Biochemist: The target is a WXG100-family protein from Segatella copri, one of the small helical proteins associated with type VII secretion; the sequence may be one domain of it. We follow an antibody Fv against it, changed one round at a time.

Target: MANDSSMLNIDMVEQFGKNIANVSAQTLEIFSRLGQQLQTVNSVWNDDNYDNFQDNFEHNIMKKIQEVSAEMELFSDYIKKQCEIQRMYKANKYR

Starting VH and VL: VH: QVQLVQSGAEVKKPGASVKVSCKASGYTDLFAFMNWVRQATGQGLEWMGGMLPKAGSAGYAQKFQGRVTMTTNTAISTAYMELSSLRSEDTAVYYCVRISVFYPSSSSGNAYVPWGQGTLVTVSS VL: QSVLTQPPSASGTPGQRVTISCSGSSSNIGSKYVSWYQQLPGTAPKLLIYSNKKRPSGVPDRFSGSKSGTSASLAIGGLQSEDEADYYCAAWDSSSLYLYVFGGGTRLTVL

The two are predicted to dock like this:
Amino acid sequence: MANDSSMLNIDMVEQFGKNIANVSAQTLEIFSRLGQQLQTVNSVWNDDNYDNFQDNFEHNIMKKIQEVSAEMELFSDYIKKQCEIQRMYKANKYR
Amino acid sequence: QVQLVQSGAEVKKPGASVKVSCKASGYTDLFAFMNWVRQATGQGLEWMGGMLPKAGSAGYAQKFQGRVTMTTNTAISTAYMELSSLRSEDTAVYYCVRISVFYPSSSSGNAYVPWGQGTLVTVSS
Amino acid sequence: QSVLTQPPSASGTPGQRVTISCSGSSSNIGSKYVSWYQQLPGTAPKLLIYSNKKRPSGVPDRFSGSKSGTSASLAIGGLQSEDEADYYCAAWDSSSLYLYVFGGGTRLTVL
Repeated sequence: MANDSSMLNIDMVEQFGKNIANVSAQTLEIFSRLGQQLQTVNSVWNDDNYDNFQDNFEHNIMKKIQEVSAEMELFSDYIKKQCEIQRMYKANKYR
Repeated sequence: QVQLVQSGAEVKKPGASVKVSCKASGYTDLFAFMNWVRQATGQGLEWMGGMLPKAGSAGYAQKFQGRVTMTTNTAISTAYMELSSLRSEDTAVYYCVRISVFYPSSSSGNAYVPWGQGTLVTVSS
Repeated sequence: QSVLTQPPSASGTPGQRVTISCSGSSSNIGSKYVSWYQQLPGTAPKLLIYSNKKRPSGVPDRFSGSKSGTSASLAIGGLQSEDEADYYCAAWDSSSLYLYVFGGGTRLTVL
């Protein structure tokens, strides 16, 4: 029972950690595309209001997304380390 | 400030492969693409490809598609460019350069595009 | 052959104003920000202009950039002997998220 539970729970938690890392990567790509599209919007909208919008987007939105992505990476790393610890504990259990 | 330090010069024979490293030190912007650009003697800059390191995704110039692979080891902040099936015309200086889609306004920051020092790859028989 | 077109050379005398043109398409210069790089002999390129016309800290205000339609221009006023270098325009290209395109470069000679 403990072997089955430990293996199933560790694998599930590990997959969730990988999913967090994947979402972080996809988020960076999505917002990179938006950042480039914002440059394109400048070709048809080029007044002081656009400049204010661009400044806010790049310094508030993009910066916050970067911070969120960094935290998601930390959570993914934490989960990876916990799964490694749990596998080592399981290996020592029969001692 | 971010500094990019590249591996040393290489001499290769035609048909071989080369793998150039680019180690980043200092703070890095997660929206910065790591790009590889080469320059043959007396020639212009030629973009080879780029990647978003945390995403693990890369795009390559059509000319190099199938011969180039760009990867990262995020644990040691190092990017790699591997070019296979080398020819004499691949003799060039290879640069890594970090180019962001994020450009600070003049009022809130200073744009910075760090280039590596360059790696000379010589392909000769 | 480069995606962006620049004259292969330009020249001027000290104190003059010199311009370097860069011609692209709607997928790059027409819809993306233009950067300019300066490459001094024997060195890696350095960022000179970003976001069409902005200067990084440390770049003299005699360097200026502009963009109109699918073309961009770098102007160097008060030309000095140390401005002798290769100059490259560059931009992202909408064909893919990753595609970054360079001009062929312009060799500036100060006479």

What does the site look like?

Structural biologist: It is helical, with one stretch from Ala25 to Ser43 and another from Tyr50 to Glu73. Greasy residues such as Leu28, Phe31, Met62 and Ile65 sit among glutamines and acids, notably Glu29, Asp55, Glu58 and Glu73. Whether a replacement strengthens, weakens or preserves binding is judged by computation, and the structures are computed too; nothing here is measured. Residues are numbered sequentially along each chain.

Biochemist: VH Leu30, in CDR-H1, packs on the target's Leu28, Gln66 and Ala70, and its backbone hydrogen-bonds to Gln66. If the parent sequence acquires VH L30V, which way does predicted binding move?

Structural biologist: Probably nowhere; it stays flat, so the parent sequence is unchanged. Val30 still packs on Leu28 and Gln66 but loses Ala70 and the backbone hydrogen bond. Valine is simply a smaller greasy side chain, and the lost contacts carry no visible predicted cost.

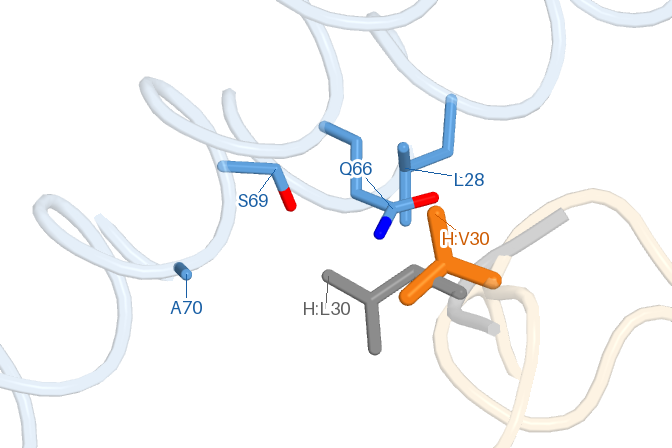
VH L30V near the target's Leu28, Gln66, Ser69 and Ala70, with the old side chain gray, the new one orange and target residues blue. Throughout, dashed lines are the polar contacts of just the one model drawn; the text counts only contacts that most of the models share.

Biochemist: VH Phe102, in CDR-H3, packs on the target's Glu58 and Met62. Does VH F102L make the binder less effective?

Structural biologist: No, more effective, by prediction, and Leu102 joins the parent sequence. It packs on the same two residues, while the backbone of neighbouring VH Tyr103 gains a hydrogen bond to Glu58. Perhaps a smaller, non-aromatic side chain suits this spot better.

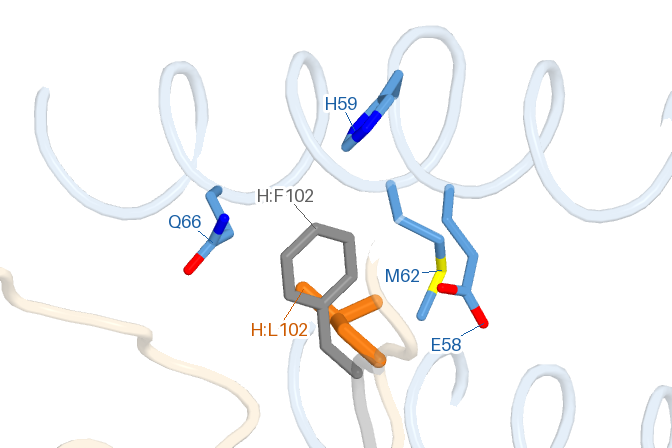
VH F102L with the target's Glu58, His59, Met62 and Gln66.

Biochemist: VH Phe31, also in CDR-H1, packs on the target's Leu28, Phe31, Ser32, Met62, Ile65 and Gln66. After VH F31G, how well does the binder bind?

Structural biologist: Probably far less well than before, so Phe31 stays. The modelling no longer settles on a trustworthy placement, leaving no new contacts to read. Glycine has no side chain to fill a greasy patch, which likely explains the loss.

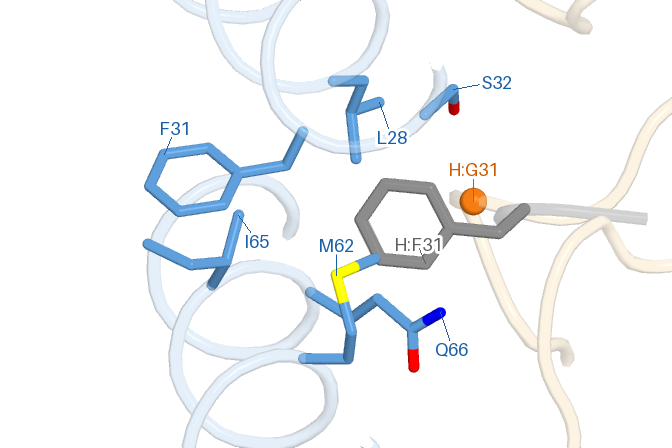
VH F31G with the target's Leu28, Phe31, Ser32, Met62, Ile65 and Gln66.

Biochemist: VH Lys54, in CDR-H2, packs on the target's Leu28 and Glu73 and forms a salt bridge with Glu73. Does VH K54L give better affinity than the parent sequence has?

Structural biologist: No, about equal predicted affinity, and Lys54 is kept. Leu54 makes only glancing contact with Ala25, Leu28 and Glu73. Leucine cannot form the salt bridge, yet the prediction hardly registers its loss; the contacts don't explain why.

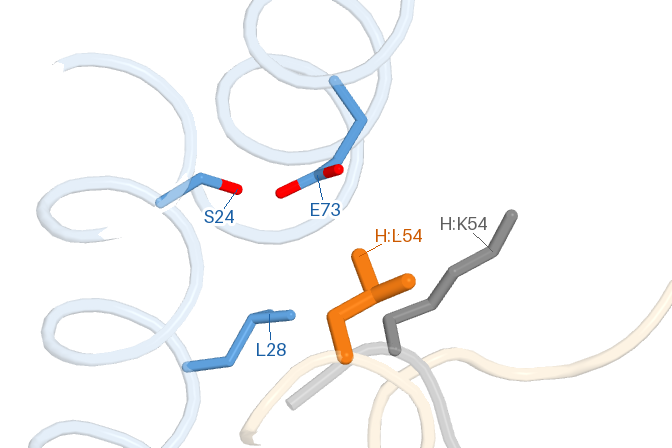
VH K54L with the target's Ser24, Leu28 and Glu73.

Biochemist: VH Phe33, in CDR-H1, packs on the target's Ser32. Could you say whether VH F33E is a favourable replacement?

Structural biologist: Unfavourable, and strongly so, by prediction; the parent sequence keeps Phe33. Again, no dependable placement on the target emerges. The likely problem is a negative charge where a neutral ring had been.

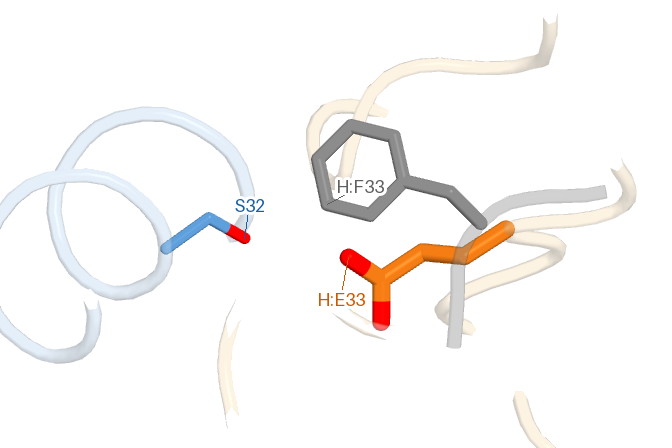
VH F33E, laid onto the earlier design's pose, with the target's Ser32.

Biochemist: Take the opposite charge at that position, where Phe33 packs on the target's Ser32. If the parent sequence acquires VH F33R, which way does binding move?

Structural biologist: Downward, most likely, so Phe33 remains. Arg33 finds no lasting partner on the target. VH Leu52 loses its packing on Leu28 and Glu29, and VH Ser57 its hydrogen bond to Glu29. There are gains in VL: Lys32 hydrogen-bonds to Gln36, Lys54 hydrogen-bonds to Gln54, and Tyr98 packs on Glu29. They don't appear to compensate. With both signs of charge doing poorly, charge itself looks unwelcome here.

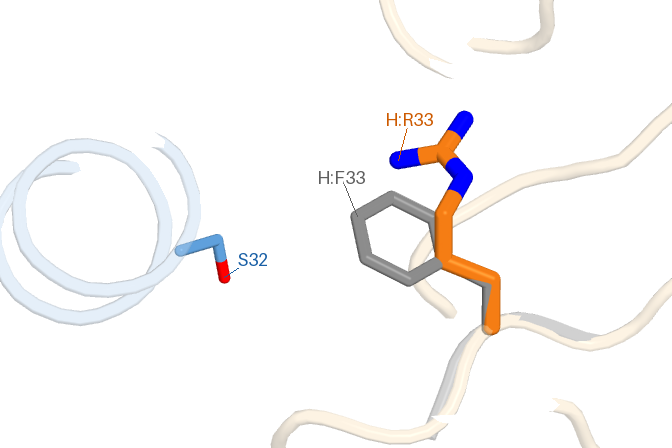
VH F33R with the target's Ser32.

Biochemist: Back to VH Lys54, with its packing on the target's Leu28 and Glu73 and its salt bridge to Glu73. Does VH K54H make the binder less effective?

Structural biologist: No, more effective, by prediction, and His54 enters the parent sequence. It hydrogen-bonds to Glu73 and packs on it, giving up Leu28. A polar ring beside an acid is a reasonable match, though the contacts alone don't show why it should outdo lysine's salt bridge.

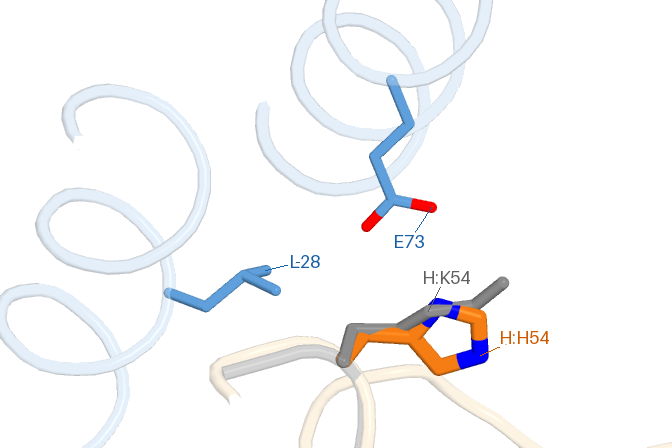
VH K54H with the target's Leu28 and Glu73.

Biochemist: In CDR-L3, VL Tyr98 hydrogen-bonds to the target's Glu29. How well does the binder bind after VL Y98L?

Structural biologist: Probably far less well than before, so Tyr98 stays. Leu98 has no stable contact with the target, and VH Leu52 stops packing on Glu29. Leucine's side chain cannot hydrogen-bond, so an acid loses its polar partner; that is the likeliest reason.

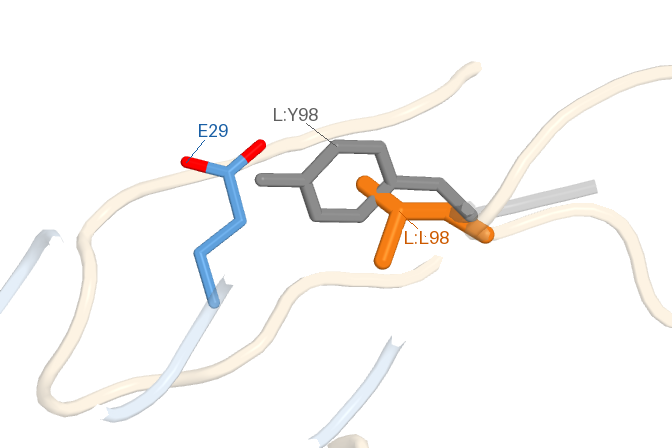
VL Y98L with the target's Glu29.

Biochemist: VH Ser106, in CDR-H3, has no steady contact with the target. Does VH S106L give better affinity than the parent sequence has?

Structural biologist: No, about equal affinity is predicted, and Ser106 is retained. Leu106 does pack on the target's Asp51, but a greasy side chain against an acid probably offers little.

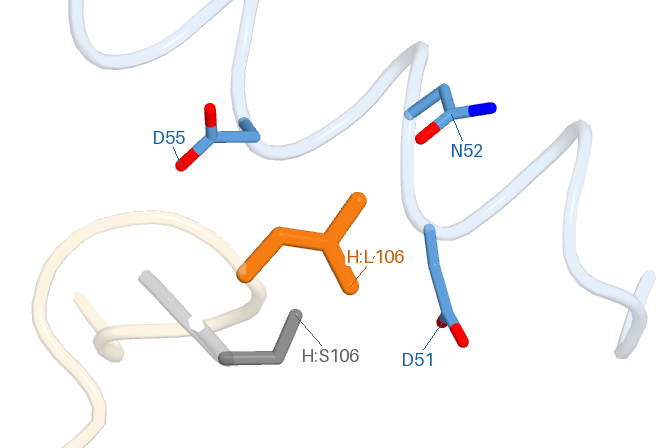
VH S106L with the target's Asp51, Asn52 and Asp55.

Biochemist: VH Phe31 still packs on the target's Leu28, Phe31, Ser32, Met62, Ile65 and Gln66. Is VH F31L a favourable replacement?

Structural biologist: Neutral, by prediction, neither favourable nor harmful; the parent sequence keeps Phe31. Leu31 holds Leu28, Phe31, Met62 and Gln66 while losing Ser32 and Ile65. Set beside the glycine result, this suggests that greasy bulk matters here more than an aromatic ring.

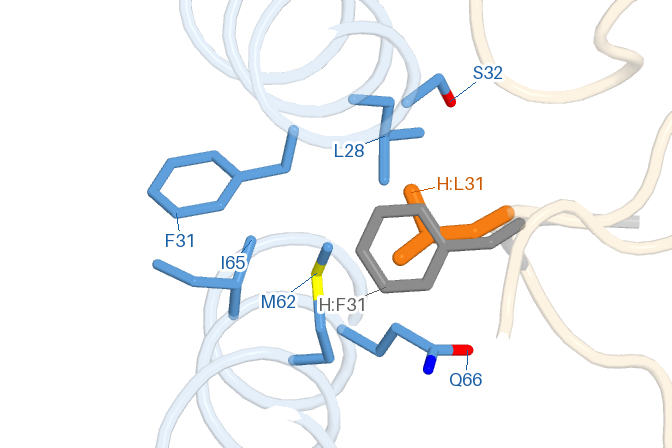
VH F31L with the target's Leu28, Phe31, Ser32, Met62, Ile65 and Gln66.

Biochemist: VH Leu30 now packs on the target's Leu28 and Gln66, with its backbone hydrogen-bonded to Gln66. If the parent sequence acquires VH L30Y, which way does binding move?

Structural biologist: Upward, most likely, and Tyr30 is carried forward. It keeps those contacts, adds packing on Ser69, Ala70 and Glu73, and hydrogen-bonds to Glu73. Tyrosine is larger than leucine and has a hydroxyl, so it can plausibly cover greasy surface and satisfy an acid together.

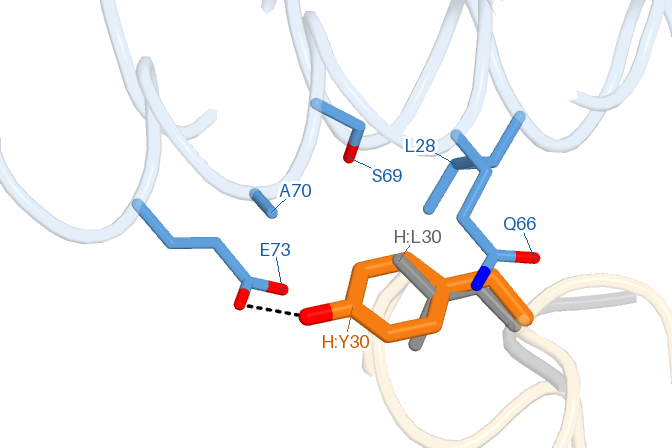
VH L30Y with the target's Leu28, Gln66, Ser69, Ala70 and Glu73.

Biochemist: VH Tyr112, late in CDR-H3, has no steady contact with the target. Does VH Y112S make the binder less effective?

Structural biologist: No; equally effective, by prediction, and Tyr112 stays. Ser112 has no steady contact either, so the interface gives little reason for a change.

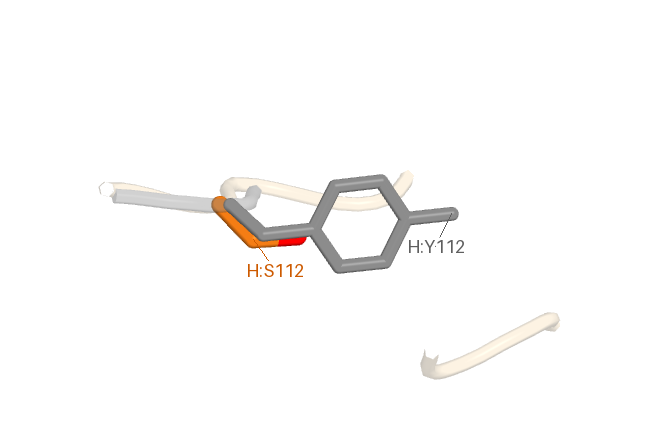
VH Y112S, with no target residue close enough to be drawn.

Biochemist: VL Lys32, in CDR-L1, hydrogen-bonds to the backbone of the target's Gln36 and to Thr40. How well does the binder bind after VL K32R?

Structural biologist: Probably about as well as before, so Lys32 is kept. Arg32 preserves both hydrogen bonds, adds one to the Gln36 side chain, and packs on Gln36 and Gln39. Both residues are long and positively charged, so they may be interchangeable here; the extra contacts bring no predicted gain.

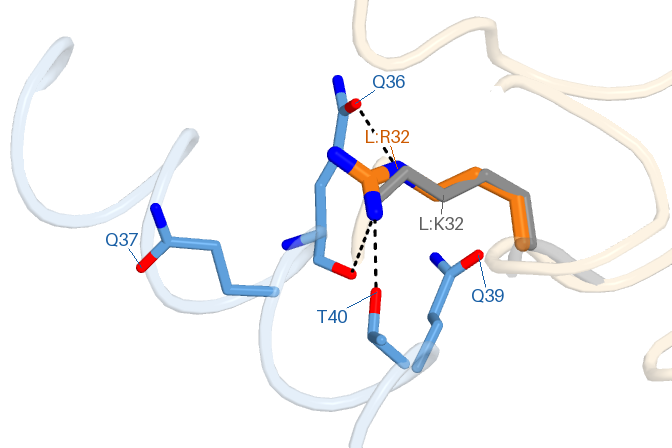
VL K32R with the target's Gln36, Gln37, Gln39 and Thr40.

Biochemist: VH Ala58, in CDR-H2, has no steady contact with the target. Does VH A58T give better affinity than the parent sequence has?

Structural biologist: No, about equal predicted affinity, and Ala58 remains. Thr58 is slightly larger and more polar but also reaches nothing steady on the target.

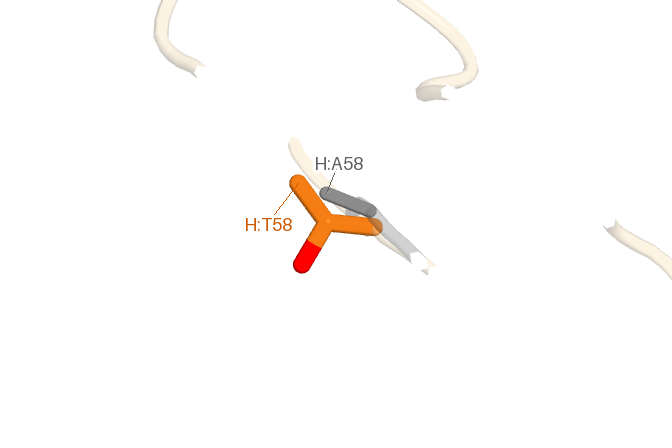
VH A58T, with no target residue close enough to be drawn.

Biochemist: VH Ser108, in CDR-H3, only grazes the target's Asp55. Is VH S108A favourable?

Structural biologist: Neutral, by prediction, so Ser108 stays. Ala108 loses even that faint contact. Removing a hydroxyl that was hardly engaged would be expected to change little.

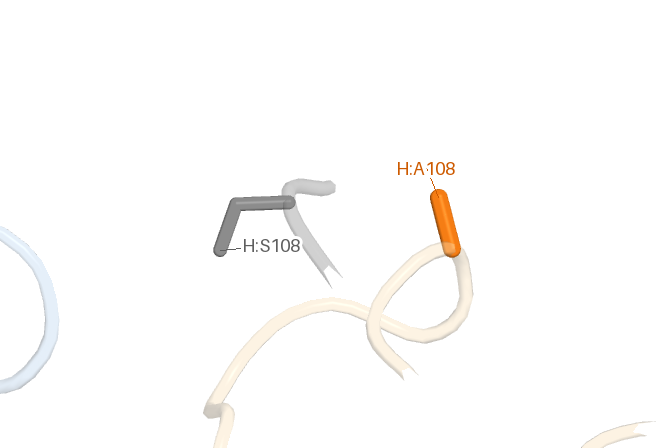
VH S108A, with the old binder laid onto the new pose and no target residue close enough to be drawn.

Biochemist: Return to VH Phe33, packed on the target's Ser32. If the parent sequence acquires VH F33S, which way does binding move?

Structural biologist: Probably nowhere; it stays flat, and Phe33 is kept. Ser33 has no steady contact. VH Leu52 loses Leu28 and Glu29, and VH Leu102 loses Glu58. In exchange, VH Val101 and Leu102 pack on Gly35, and Val101's backbone hydrogen-bonds to Gln39. Serine is uncharged, which may be why it is tolerated where glutamate and arginine were not.

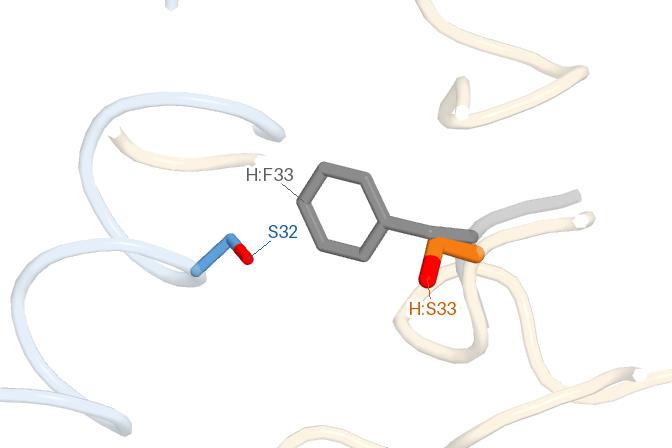
VH F33S with the target's Ser32.

Biochemist: Which design stands at the end?

Structural biologist: The parent sequence carrying VH F102L, K54H and L30Y, predicted to bind far better than the starting design.

Final VH and VL: VH: QVQLVQSGAEVKKPGASVKVSCKASGYTDYFAFMNWVRQATGQGLEWMGGMLPHAGSAGYAQKFQGRVTMTTNTAISTAYMELSSLRSEDTAVYYCVRISVLYPSSSSGNAYVPWGQGTLVTVSS VL: QSVLTQPPSASGTPGQRVTISCSGSSSNIGSKYVSWYQQLPGTAPKLLIYSNKKRPSGVPDRFSGSKSGTSASLAIGGLQSEDEADYYCAAWDSSSLYLYVFGGGTRLTVL

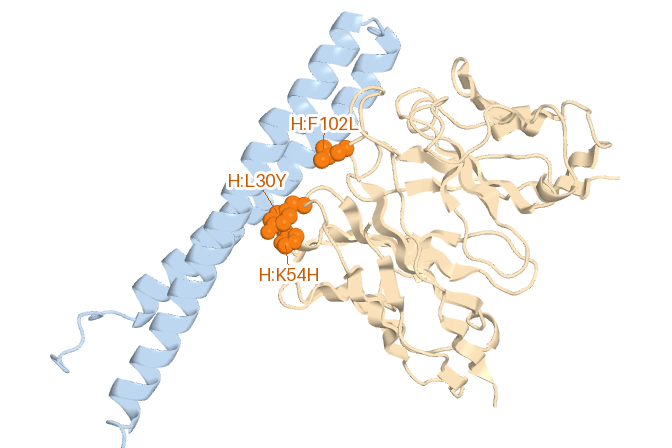
The whole final complex, target pale blue and binder pale orange, with side chains that differ from the start as orange spheres.

Biochemist: So what does this target want from a binder?

Structural biologist: The predictions favor a greasy, bulky residue at VH 31, where phenylalanine and leucine serve equally and glycine fails. At VH 30 they favor tyrosine, which reaches Glu73, over leucine or valine. Histidine at VH 54 also meets Glu73 and is preferred to lysine or leucine. At VH 102, leucine beats phenylalanine against Glu58 and Met62.

VL 98 should keep its tyrosine, the hydrogen-bonding partner for Glu29; leucine there is costly. VL 32 accepts lysine or arginine beside Gln36 and Thr40. VH 33 tolerates phenylalanine or serine, but charge of either sign is best avoided.

VH 58, 106, 108 and 112 offer little leverage in the replacements tried. VL Ser31, Tyr33 and Leu97 also make modelled contacts, but they were never varied, so their importance remains open.